Client: The target is a macro domain-containing protein from Desulfurococcaceae: MKLVKNGIFINLVLGDLTEFKGDAIANPANRFLFMGGGVAGAIKKRGGKEIEDEARKYAPIEIGQAIVTGAGKLRCKAVIHAPTVEVPGGSSNQSYVYKATLAALKLAKERGFKSIAFPLMGTGVGGLSLEESIEAMVKAFQEAGQGLELYIYVLNREAFERVIEKLRKSGWSEKF

The starting minibinder is: MEEMSEEEKREELMRLLMRLIRLYEKAKAKYGDDEKLRKVFESFDRFMARVQKNFDPNEEDFDIIYDFLDMFEYLLQ

Structure prediction before any mutation:
Amino acid sequence: MKLVKNGIFINLVLGDLTEFKGDAIANPANRFLFMGGGVAGAIKKRGGKEIEDEARKYAPIEIGQAIVTGAGKLRCKAVIHAPTVEVPGGSSNQSYVYKATLAALKLAKERGFKSIAFPLMGTGVGGLSLEESIEAMVKAFQEAGQGLELYIYVLNREAFERVIEKLRKSGWSEKF
Amino acid sequence: MEEMSEEEKREELMRLLMRLIRLYEKAKAKYGDDEKLRKVFESFDRFMARVQKNFDPNEEDFDIIYDFLDMFEYLLQ
Repeated sequence: MKLVKNGIFINLVLGDLTEFKGDAIANPANRFLFMGGGVAGAIKKRGGKEIEDEARKYAPIEIGQAIVTGAGKLRCKAVIHAPTVEVPGGSSNQSYVYKATLAALKLAKERGFKSIAFPLMGTGVGGLSLEESIEAMVKAFQEAGQGLELYIYVLNREAFERVIEKLRKSGWSEKF
Repeated sequence: MEEMSEEEKREELMRLLMRLIRLYEKAKAKYGDDEKLRKVFESFDRFMARVQKNFDPNEEDFDIIYDFLDMFEYLLQ
């Protein structure tokens, strides 16, 4: 499903982020870049330990910074690691999600990537509702998303429908 | 039958927590004075206090356990 607001397009996908075939996927990281659970764990499981080993060379990084690694066995070209929590088990907030999303977008452009796919940043362990996550993410998309093919991956249908509703209430329109 | 029963989930959580505590003790012994890791050890302590007080695991608790397992295993290799 494709949605638009102020000339920024989002491709909302019901599916597994680790199967994305475009240029980059975003990892909602911790500052120490350990990839044990959640989305980071799924990325490592599918892509291989070498993703984490490469990322760890940059650690620690701060909220609002991002780094890029290879994608190992993933079908995309790269993983962009952007912290949404300070430490393993830590809480997130909308400011962290906004800063992480913005950093990932800027780094994707800097590296010449044409596409980037995101999970719902800061949800799960990070503690944000999906609505809070989407609100922060699309704020960053509106600011720095120009020139990128933007994707949001959601695993289950109930969450997918809630994201659609949140986007519509936030002024996003379905594009044919 | 894709789902574990509540008792099976509690048993699995206990097994993972016991393994995690052993790794934590080793990591703390080796790196307990490392200021870069102080907040990580504090976060683990807060997590364990919460789990011990209200032992009612959810999907997020398993994700947190896997995050700490990965970290401590990495530090101890």

Consultant: All the structures and binding effects we discuss are computed predictions, not measurements.

Client: Which direction does affinity move with Y66S and D67S in the binder?

Consultant: Sharply downward, by prediction. In the binder's third helix, Tyr66 grazes the target's Gly36 and Gly37, while Asp67 hydrogen-bonds to their backbone. The variant has no reliable pose. Glycine loops leave their backbone accessible, and serine may be too short to reach it.

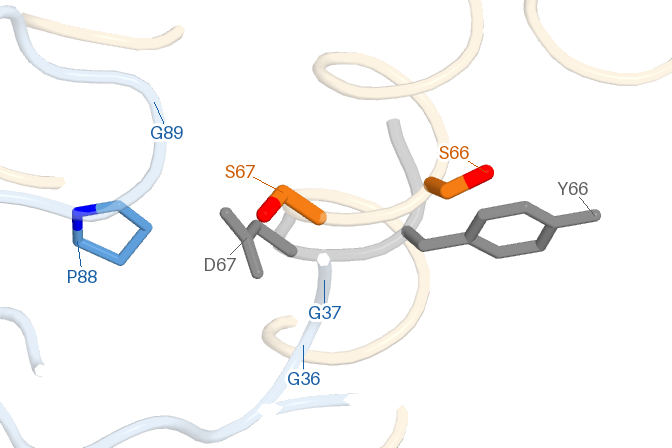
Y66S and D67S near target Gly36 and Gly37, with old side chains gray, new ones orange and target residues blue. These views use one predicted model apiece and draw its polar contacts as dashes; only those that persist from model to model count as bonds in the text.

Client: Does binding survive S43R and I64S intact?

Consultant: No, predicted binding weakens greatly. The binder's Ser43, in the second helix, hydrogen-bonds to the backbone of target Pro88, and its Ile64 rests against target Gly89 and Val125. No dependable pose emerges, but arginine could crowd that loop while serine gives up hydrophobic contact.

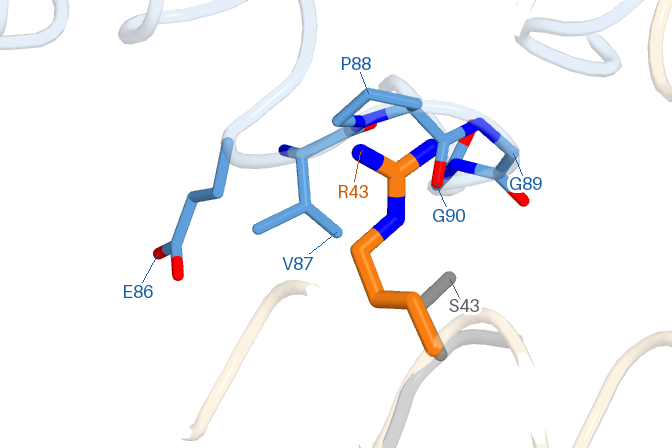
S43R, laid onto the earlier pose, beside target Glu86 through Gly90.

Client: Are K36R and F68W tolerated without loss of affinity?

Consultant: No, predicted affinity is lost. Binder Lys36 only brushes target Phe32, whereas binder Phe68 lies against target Pro88. Aromatic rings suit proline, but tryptophan may be too bulky here. With the new pose uncertain, that remains a guess.

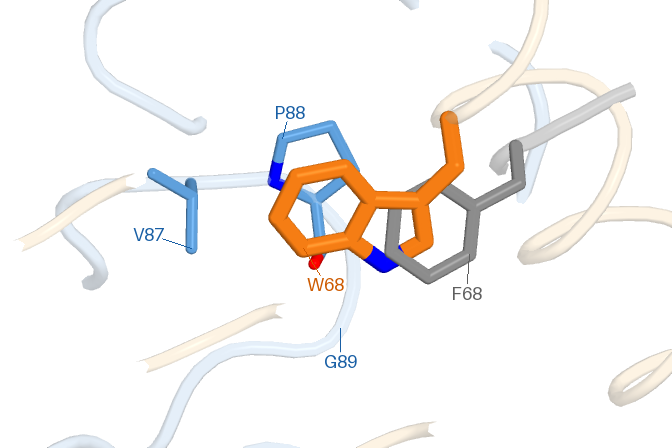
F68W beside target Val87, Pro88 and Gly89.

Client: If we introduce I64M and Y74R, should we expect improvement?

Consultant: No, expect a decline. Methionine replaces the binder's branched Ile64 with a flexible chain, and arginine removes its Tyr74 ring from target Phe34 and Arg56. The new contacts are unresolved, though a positive charge beside that target arginine could be unfavorable.

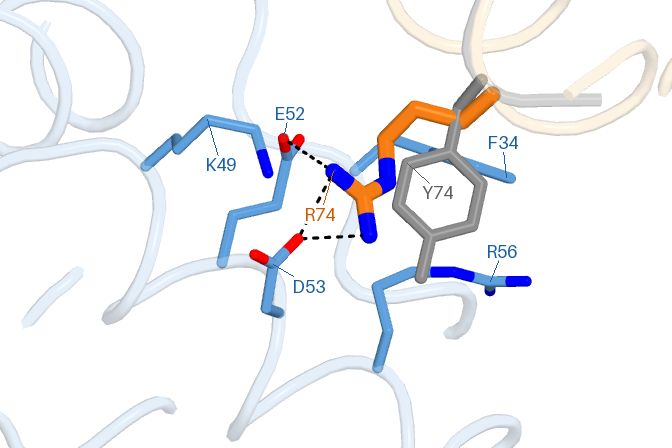
Y74R near target Phe34, Lys49, Glu52, Asp53 and Arg56.

Client: Would V40M and F68H make the binder worse or better?

Consultant: Worse, the predictions say. Binder Val40 nestles against target Phe32 and Val87, and binder Phe68 covers target Pro88. The variant cannot be placed with confidence. A longer methionine or a more polar histidine might each fit this nonpolar patch poorly.

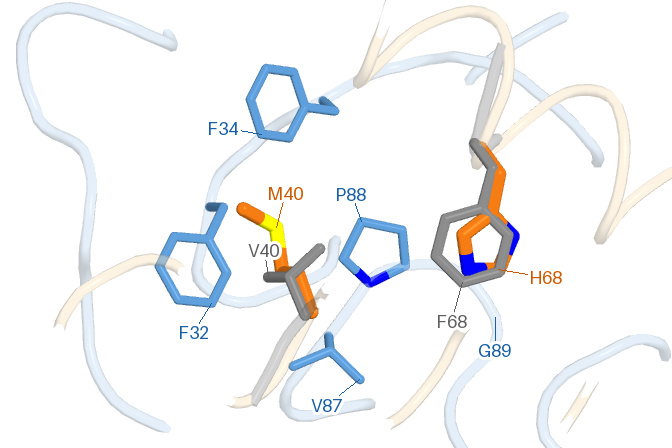
V40M and F68H near target Phe32, Val87 and Pro88.

Client: Which way does affinity go with I64A and F68R?

Consultant: Steeply downward in the model. Both mutations remove large hydrophobic side chains from the binder's third helix, where they meet target Pro88, Gly89 and Val125. There is no trustworthy pose, but alanine plausibly leaves a gap and arginine puts charge against a nonpolar surface.

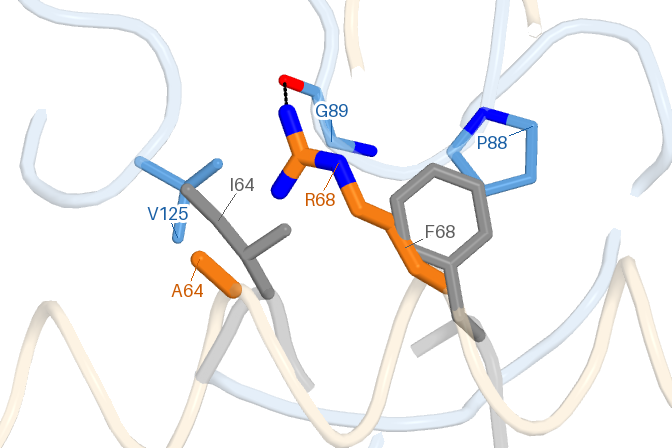
I64A and F68R near target Pro88, Gly89 and Val125.

Client: Does binding come through L37Q and Y66W intact?

Consultant: No, it is predicted to weaken. Binder Leu37 only skims target Phe32, as binder Tyr66 does target Gly36 and Gly37. Those light contacts do not explain the loss, and the variant's placement is uncertain.

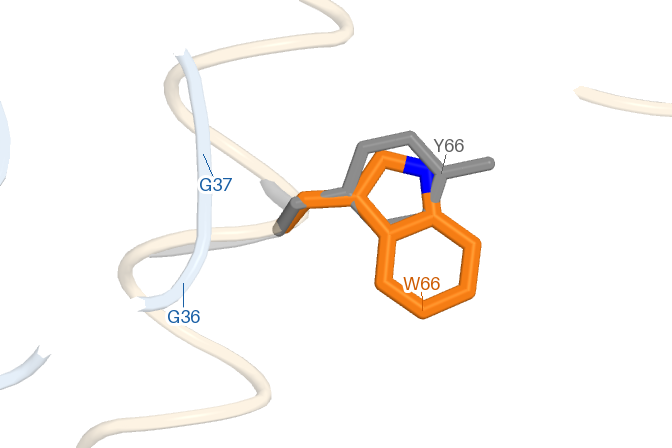
Y66W, laid onto the earlier pose, near target Gly36 and Gly37.

Client: Is the pairing of F68H and Y74R tolerated?

Consultant: No, computed affinity falls. The binder gives up the phenylalanine on target Pro88 and the tyrosine on target Phe34 and Arg56, and again no pose is convincing. Both mutations appear in earlier declines, which suggests the original rings matter without showing which matters more.

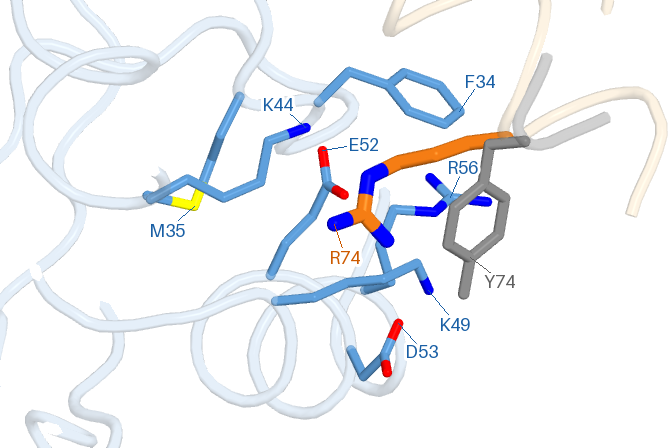
Y74R, laid onto the earlier pose, near target Phe34, Lys49, Glu52, Asp53 and Arg56.

Client: Should we expect a gain from I64V and D70N?

Consultant: No, expect no meaningful change. Binder Val64 keeps target Val125 but loses Gly89, which binder Phe68 picks up. Binder Asn70 stays against target Gly36, losing the aspartate's hydrogen bond to the target's Met35 backbone and salt bridge to Lys44, but also its like-charge proximity to Glu52. These effects may cancel. The starting design remains the running best.

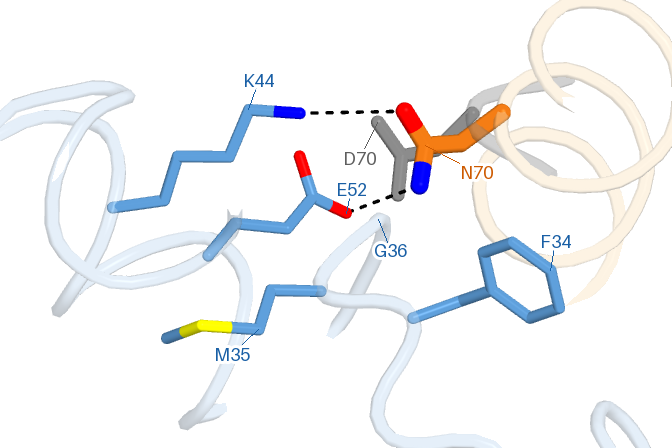
D70N near target Met35, Gly36, Lys44 and Glu52.

Client: Hypothetically, would M71A and Q77L make binding worse or better?

Consultant: Much better, by prediction. Binder Met71 touches target Phe34 and Pro88, while alanine keeps only Phe34. The binder's Val40 and Asp67 now reach target Pro88, and its Phe68 reaches Gly89, although Val40 leaves target Val87 and Asp67 loses its bond to Gly36. Binder Leu77 just grazes target Lys49, where glutamine had no steady contact. The smaller alanine may let the target's loop settle closer, but this trial cannot separate the mutations. Both enter the running best.

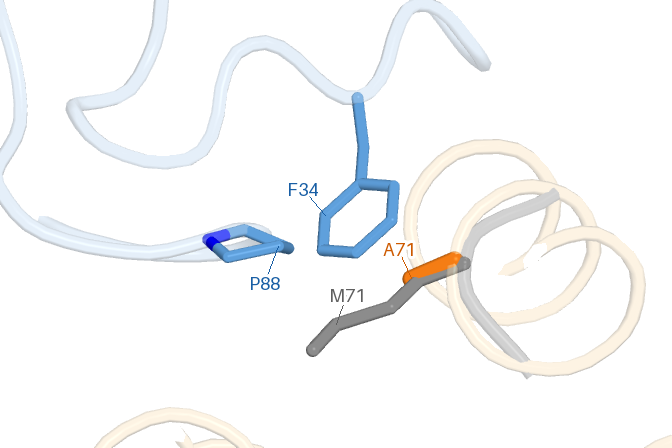
M71A beside target Phe34 and Pro88.

Client: From there, where does affinity move with E60D and A71M?

Consultant: Downward, as modelled. In a binder loop, Asp60 keeps the glutamate's contact with target Gly124 and adds Val125. Restored binder Met71 touches target Phe32, Phe34 and Pro88, yet the binder's Leu37, Val40 and Phe68 lose Phe32, Pro88 and Gly89, respectively. This fits methionine obstructing its neighbors, though E60D may contribute.

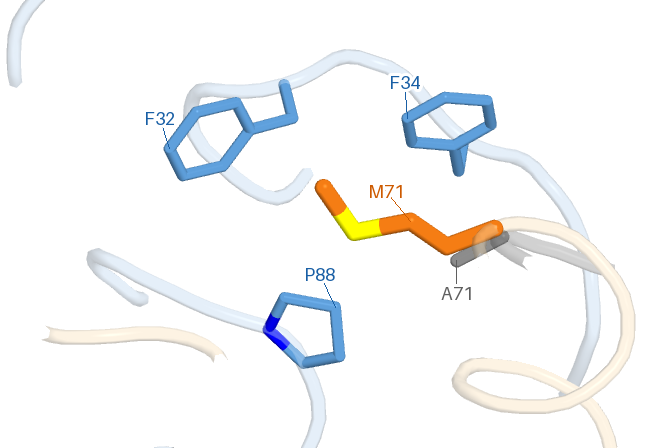
A71M near target Phe32, Phe34 and Pro88.

Client: Does binding survive E60V and L77E intact?

Consultant: Yes, and it is predicted to improve. At the binder's tip, Glu77 turns a glancing contact with target Lys49 into a salt bridge, despite the like charge of target Asp53 nearby. Binder Val60 has no steady contact, giving up target Gly124. The binder's Asp63 also gains contact with target Gly37, and its Asp67 bonds to the backbone of target Gly89. The salt bridge is a plausible reason, though not an isolated one. Both mutations join the running best.

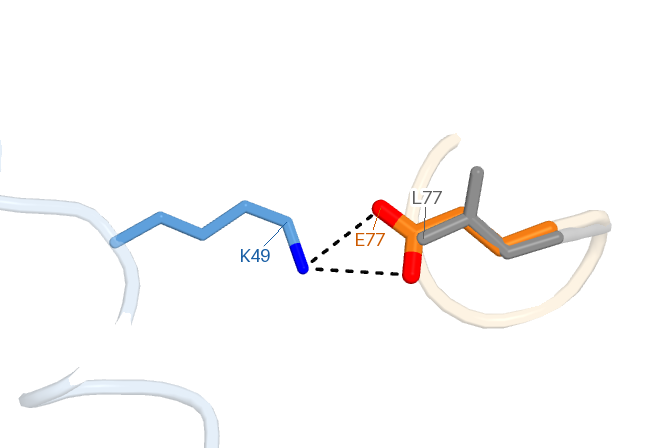
L77E beside target Lys49.

Client: Are K36M and K39G tolerated without loss of affinity?

Consultant: Yes, with predicted affinity essentially unchanged. Binder Met36 rests on target Pro60, which the lysine only brushed along with Phe32. Binder Gly39 forfeits a salt bridge to target Glu86 and merely skims Val87. Either that bridge is worth little or the new packing compensates. Neither mutation is kept.

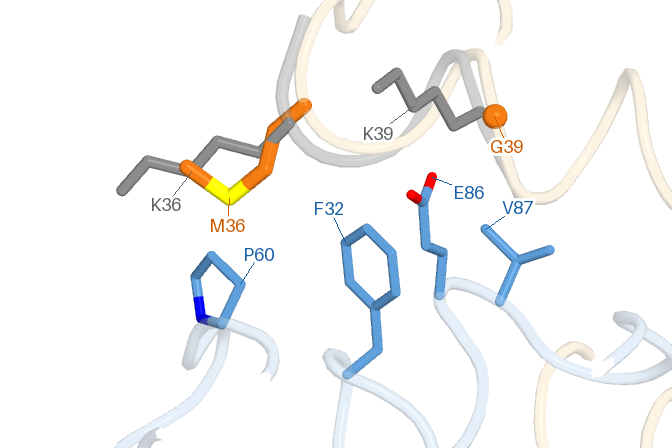
K36M and K39G near target Phe32, Pro60, Glu86 and Val87.

Client: Should we expect V40M and D70N to improve the binder?

Consultant: No, expect a decline. Binder Met40 keeps target Pro88 but trades Phe32 for Val87. Binder Asn70 retains the bond to the target's Met35 backbone and hydrogen-bonds to target Lys44 and Glu52 in place of the charge interactions. Since D70N appears in a neutral trial, suspicion leans toward methionine, although the background differs.

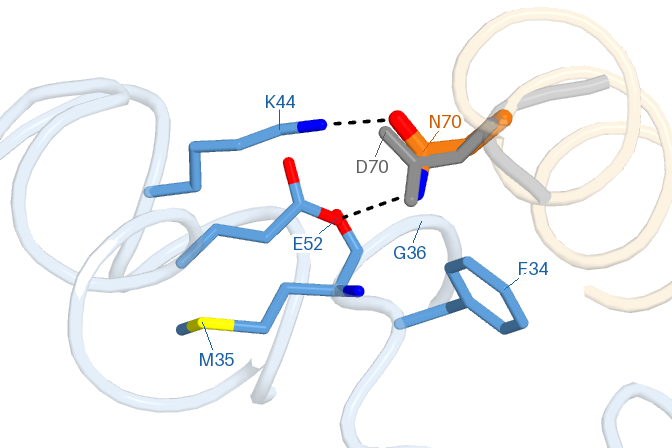
D70N beside target Met35, Gly36, Lys44 and Glu52.

Client: Would K36M with V40M be worse or better?

Consultant: Worse, according to the prediction. Binder Met36 again lies on target Pro60, while binder Met40 holds Pro88 and loses Phe32. Binder Asp67 also loses its bond to target Gly89. Every trial containing V40M declines, suggesting that compact valine fits this spot better.

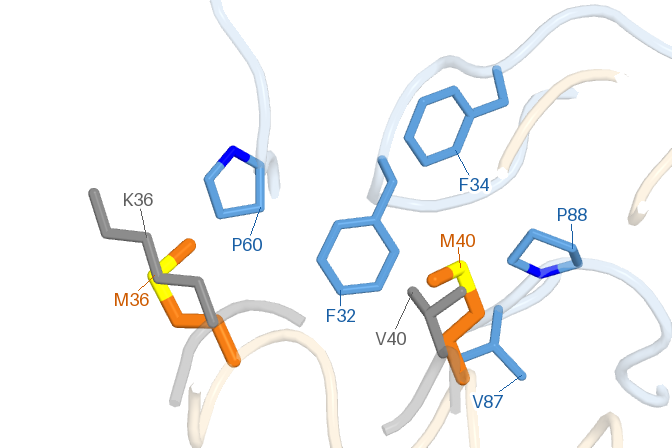
K36M and V40M near target Phe32, Pro60 and Pro88.

Client: Which design is best overall?

Consultant: The one carrying E60V, M71A and Q77E, which has a confidently modelled interface and is predicted to bind far better than the start: MEEMSEEEKREELMRLLMRLIRLYEKAKAKYGDDEKLRKVFESFDRFMARVQKNFDPNEVDFDIIYDFLDAFEYLLE

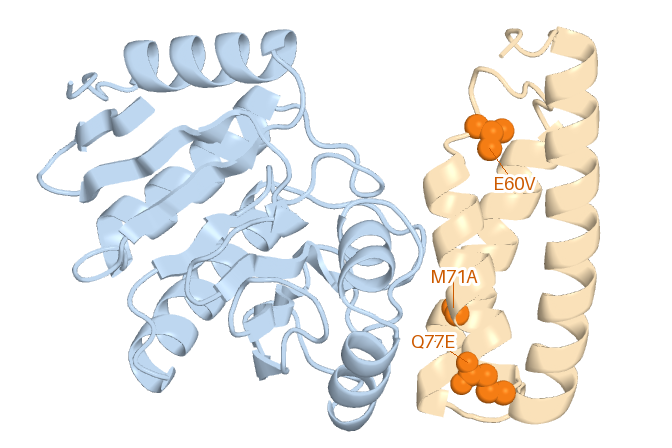
The final complex, with the target pale blue, the binder pale orange and side chains that differ from the start as orange spheres.

Client: What does this target want from a binder?

Consultant: The predictions favor close nonpolar packing on the target's Phe32, Phe34, Pro88 and Val125. The binder supplies it with Leu37, compact Val40, branched Ile64, aromatic Phe68 and Tyr74, small Ala71 and Leu75. They also favor short polar side chains bonding to the target's loop backbone: binder Ser43 to Pro88, Asp63 to Gly38, Asp67 to Gly37 and Gly89, and Asp70 to Met35. Binder Glu77 complements target Lys49, while the salt bridges from binder positions 39 and 70 look more negotiable.

On the binder, the predictions argue against methionine at 40 or 71, arginine at 43 or 74, serine at 67, alanine, serine or methionine at 64, and tryptophan, histidine or arginine at 68. Because the mutations all come in pairs, each of these preferences is an inference.